# Mutations at the interface of a minibinder with a head-tail adaptor protein

The binder covered a largely nonpolar surface along the N-terminal helix of the target, a head-tail adaptor protein from the Terrabacteria group, together with nearby loop and strand residues. The 69-residue minibinder met this surface with two helices.

Target sequence: MLTSDEMEAMRAVQSAAMPDSCTVKRLTVTSDGAGGQTDSWDTSATVNCRLGRLGSSGEERIIADRLAAVTPVLVTLPAGTDVGPHDRIEVDSRTFEVVAVLATGVWETARRVVCVEVQ

Starting binder sequence: SSKKELKEEALDEIEDFKEEADDNLEIIDLFMETAKDDKDKKKELKKDKKLVKKIKKKLDKMEKELKKL

Predicted complex (target, then binder):
């Protein structure tokens, strides 16, 4: 059985490799009371992250094939980060839209999401 | 779900975590290359690498015991 200290050590390695700061944004649609709507991107988390390339195997390969016309970015976030499809991740002045959250097990060391950059 | 399905699910979780351990080892190796002449940082990274390798061996043992069931 893995101990909590062993899990923390594994997560610490991942956290040390997250040099950037990012903001996770989620769209909120609010009625304005006059028949219109206002959209706002509300901050759901502010965490460290790492930008990278998609790997060449498994789930990452299938997703990359679907996105052939657009270069995807893998964003690695701390374990347990509340992020889902259509959320946006802002790093410096760049904005990324989450396409998929990669599957994780119970012993998650980091949360990995496939994104495309928003122009 | 059946006992067989639960066993296979647990084996899949162990394999996934071994892949995460391998990813961590790659990260540690990159940090060691960046550290080059910083002996204190390299000593700390070697300690981290040893710990991750120990965890991987523990996962191998858990996998073997689970397959016996």

All structures and changes in binding were computed, not measured. Each design was made from, and compared with, the best sequence up to that point, termed the baseline. Mutations always refer to the binder.

## Helix 2 and the target's N-terminal segment

Incorporating I55W was predicted to reduce affinity sharply. Binder I55 had rested against E6 and M10 on the target helix, whereas the tryptophan variant could not be placed reliably. The indole was probably too bulky for the space between the helices.

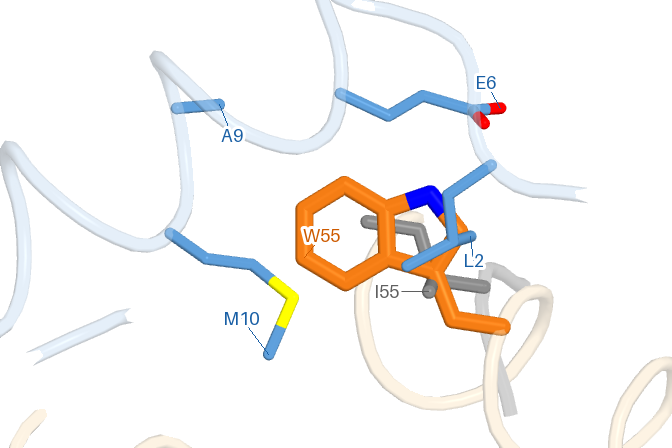
I55W is shown with target L2, E6, A9 and M10, with the old side chain in gray, the new one in orange and target residues in blue. Here and below, any dashes link polar atoms that lie close in one sampled model; the discussion ignores those that don't recur across predictions.

In models of the complex, the M62L variant bound about as favorably as the baseline. Methionine had contacted target M1 and W107, while leucine only grazed M1, suggesting that this packing contributed little. M62 was retained.

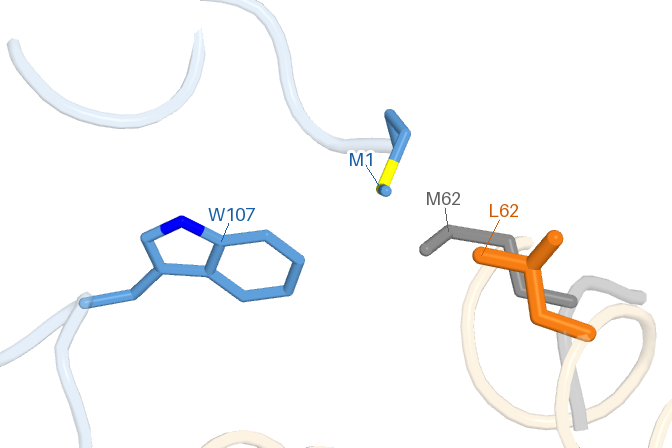
M62L is shown with target M1 and W107.

## Helix 1 and the polar patch around target Q14

When introduced into the binder, N24S severely impaired predicted binding. Asparagine had hydrogen-bonded to target Q14 and the backbone of target M10 while lying against V13. The serine variant gave no dependable binding geometry, perhaps because its short side chain could not bridge both partners.

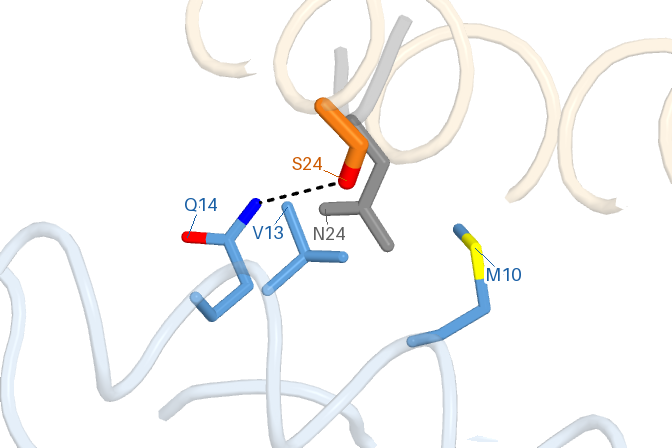
N24S is shown with target M10, V13 and Q14.

Incorporating D23E was expected to boost affinity. Glutamate preserved the hydrogen bond to target Q14 and the salt bridge to R112, and added a salt bridge to R50. Its extra methylene apparently brought the carboxylate within reach of both strand arginines. This design became the baseline.

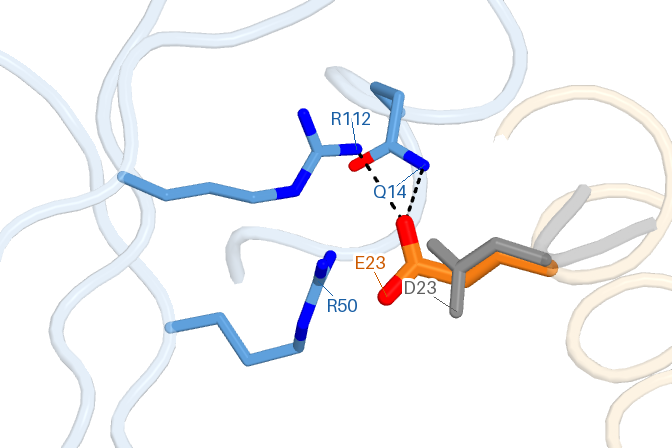
D23E is shown with target Q14, R50 and R112.

The modelled E20Y/I55R variant bound far less favorably than the baseline. Binder E20 had hydrogen-bonded to target T109 and paired with R112, while I55 on helix 2 covered target E6 and M10. No reliable complex emerged for the variant. Either removing the carboxylate or placing a charge beside M10 could have been responsible.

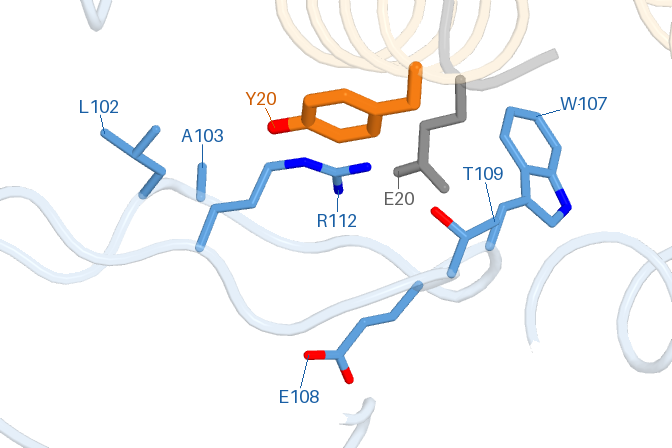
E20Y is shown with target L102, A103, W107, E108, T109 and R112.

Introducing E23W greatly impaired computed binding and left the binder's placement uncertain. Tryptophan could not reproduce the salt bridges from glutamate to target R50 and R112, and its large ring was probably a poor match for the polar surroundings of Q14.

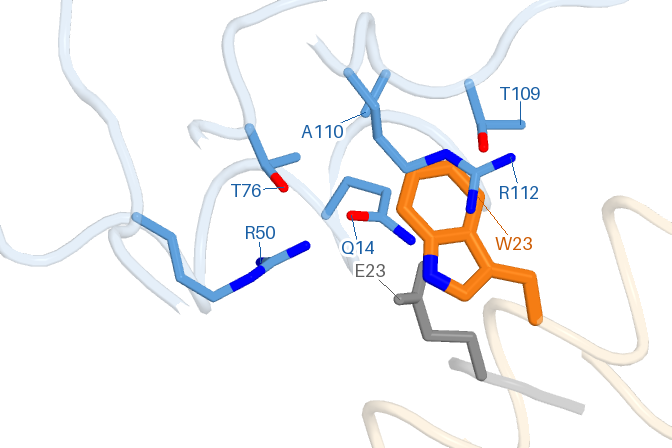
E23W is shown with target Q14, R50, T76, T109, A110 and R112.

Incorporating N24D was predicted to reduce affinity. Aspartate still touched target M10 and V13 and hydrogen-bonded to Q14, but the bond to the M10 backbone disappeared. Because the two side chains are similar in size, the likely cause was loss of the amide NH2, which can donate a hydrogen bond to a backbone carbonyl.

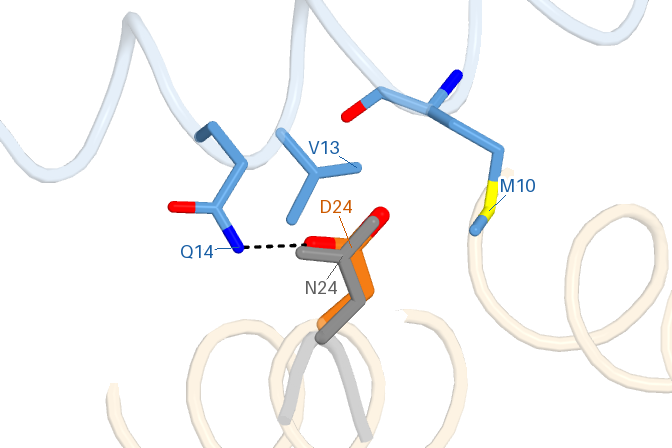
N24D is shown with target M10, V13 and Q14.

## The flanks of the interface

In the computed complex, the I27L/K58R variant bound less favorably than the baseline. On helix 1, L27 kept contact with target A17 but lost V13. On helix 2, R58 preserved the salt bridge to target E6 and the hydrogen bond to the M1 backbone, but no longer lay against M1. Poorer packing at either position could have explained the decline.

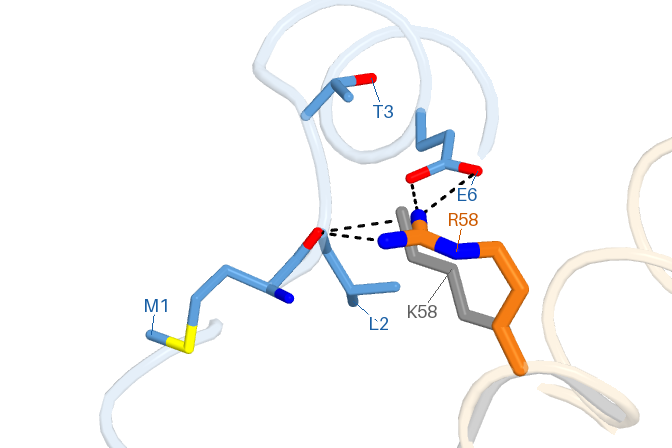
K58R is shown with target M1, L2, T3 and E6.

When introduced into helix 1, A10E improved predicted binding. Neither alanine nor glutamate made a persistent contact with the target, so the contacts did not explain the gain. The mutation was carried forward alongside D23E.

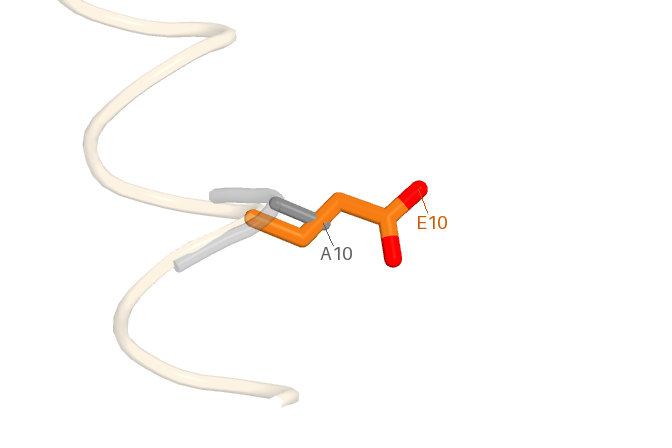
A10E is shown with no target residue near enough to be drawn.

## Helix 1 along the target helix and the W107 loop

Incorporating F17R/I28A was expected to reduce affinity greatly. Binder F17 had nestled among target L2, M7, M10, W107 and T109. Arginine reached only M7 and W107, although it hydrogen-bonded to the W107 backbone, and A28 lost contact with target V13. Elsewhere, binder D48 came against V13, but binder I27 and F31 lost target V13 and A16, respectively, and K58 lost its bond to the target M1 backbone. Reduced hydrophobic packing was a plausible cause, though neither mutation was tested alone.

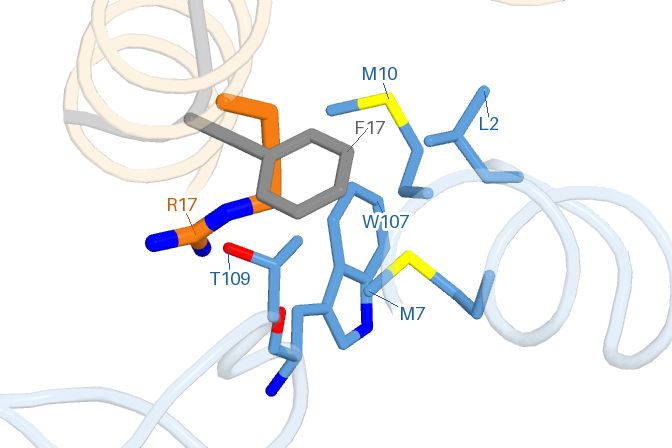
F17R is shown with target L2, M7, M10, W107 and T109.

In models of the complex, the I28F variant bound far less favorably than the baseline. Phenylalanine touched target V13 as isoleucine had, and binder K58 gained contact with target L2. These contacts did not account for the loss, although the rigid ring may have fitted poorly.

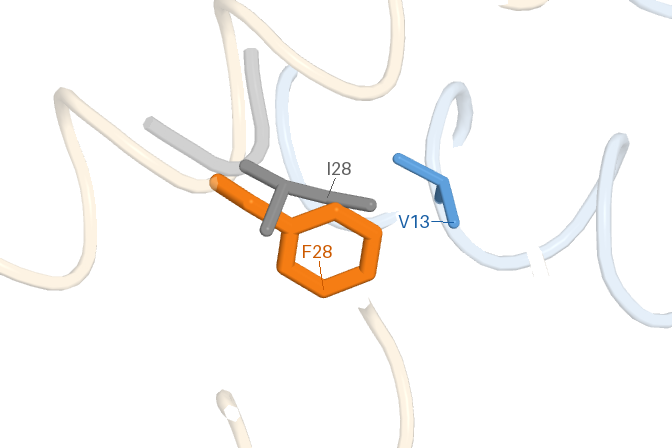
I28F is shown with target V13.

Introducing E20D improved computed binding. Aspartate retained the packing and side-chain hydrogen bond with target T109 and the salt bridge to R112, giving up only the bond to the T109 backbone. A shorter, less flexible side chain may have held these partners at a lower entropic cost. E20D joined the baseline.

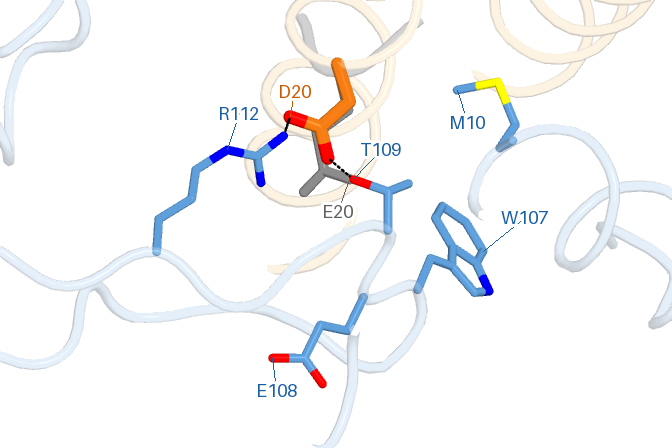
E20D is shown with target M10, W107, E108, T109 and R112.

Incorporating N24S into this updated baseline was predicted to reduce affinity sharply. This time a complex was obtained, in which serine kept the hydrogen bond to target Q14 but lost the M10 backbone bond and the packing with M10 and V13. Binder I27 also parted from V13. This supported the inference that serine was too short for the site.

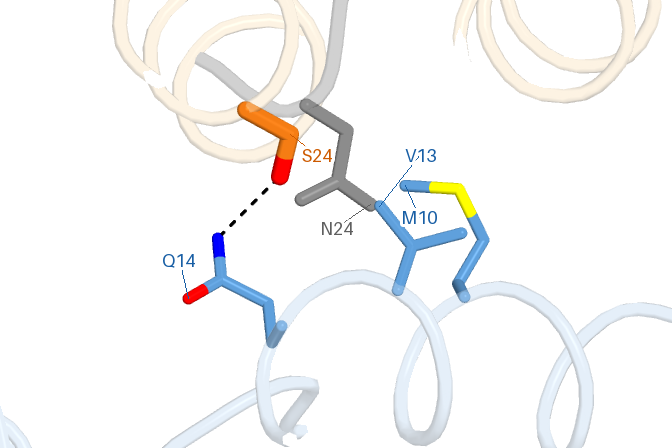
N24S is shown beside target M10, V13 and Q14.

The modelled F31L variant bound about as favorably as the baseline and was not adopted. Phenylalanine had covered target A16 and A17, whereas leucine merely brushed A16. Covering these small side chains apparently added little.

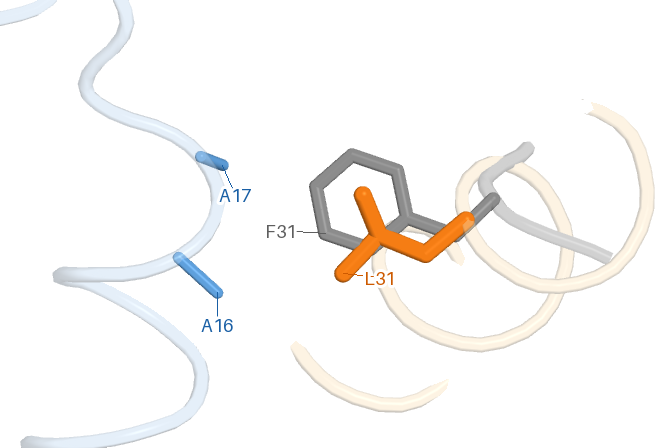
F31L is shown with target A16 and A17.

When introduced at the same position, F31I had essentially no effect on predicted binding. Isoleucine contacted target A16 but not A17, again suggesting that the aromatic ring was dispensable. F31 remained in the baseline.

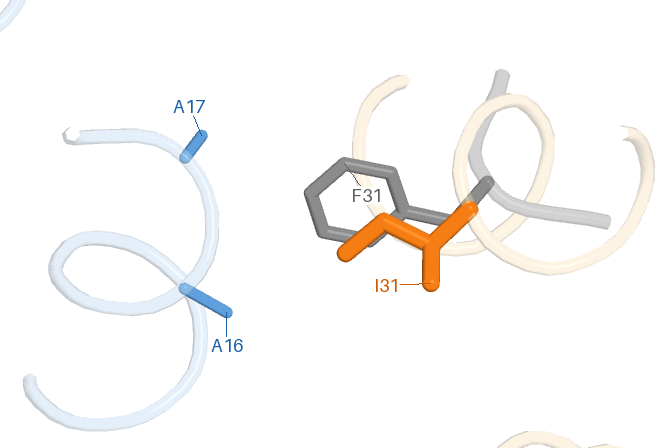
F31I is shown with target A16 and A17.

Incorporating F17L/I28L was expected to boost affinity. Binder L17 kept target L2, M7 and W107 but released M10 and T109, while L28 stayed against V13. Binder A21 gained contact with target M10, and binder I55 with target L2. Meanwhile, binder V52 lost M10, and binder I14 and M62 lost W107. The leucines may have let the nonpolar surfaces settle together more comfortably, although their contributions could not be separated. Both were kept.

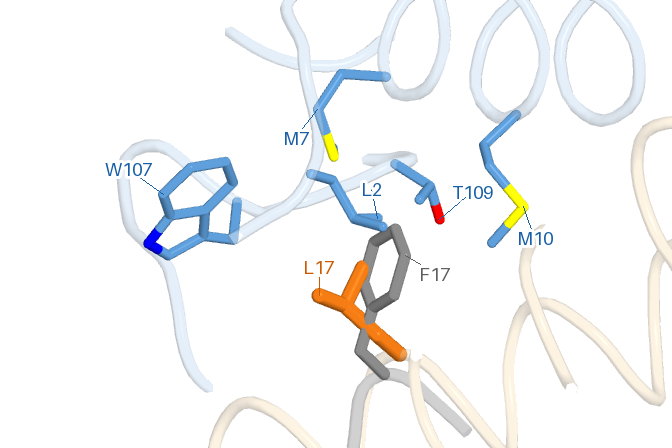
F17L is shown with target L2, M7, M10, W107 and T109.

## The interface as a whole

The best design carried A10E/F17L/E20D/D23E/I28L. It was predicted to bind far more favorably than the starting binder, and its interface was modelled with confidence.

Final binder sequence: SSKKELKEEELDEIEDLKEDADENLEILDLFMETAKDDKDKKKELKKDKKLVKKIKKKLDKMEKELKKL

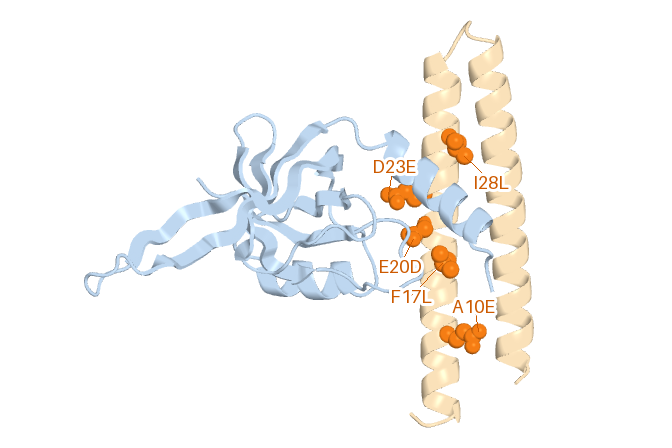
The final complex is shown with the target in pale blue, the binder in pale orange and side chains that differ from the start as orange spheres.

The predictions favored a binder that combined aliphatic packing with well-placed polar groups on helix 1. These were a short acid at position 20 for target T109 and R112, a longer acid at 23 for target Q14, R50 and R112, and asparagine at 24 to bridge Q14 and the M10 backbone. Leucines at binder positions 17 and 28, favored as a pair, joined I27 and I55 in covering the nonpolar surface, while K58 paired with target E6. Glutamate was preferred at binder position 10 for no evident structural reason, and positions 31 and 62 tolerated the aliphatic replacements tried.

The predictions argued against aromatic bulk at binder positions 23, 28 and 55, and against serine or aspartate at 24. They also disfavored I27L/K58R, which thinned the packing, and E20Y/I55R and F17R/I28A, which each included an arginine in place of a hydrophobic interface residue.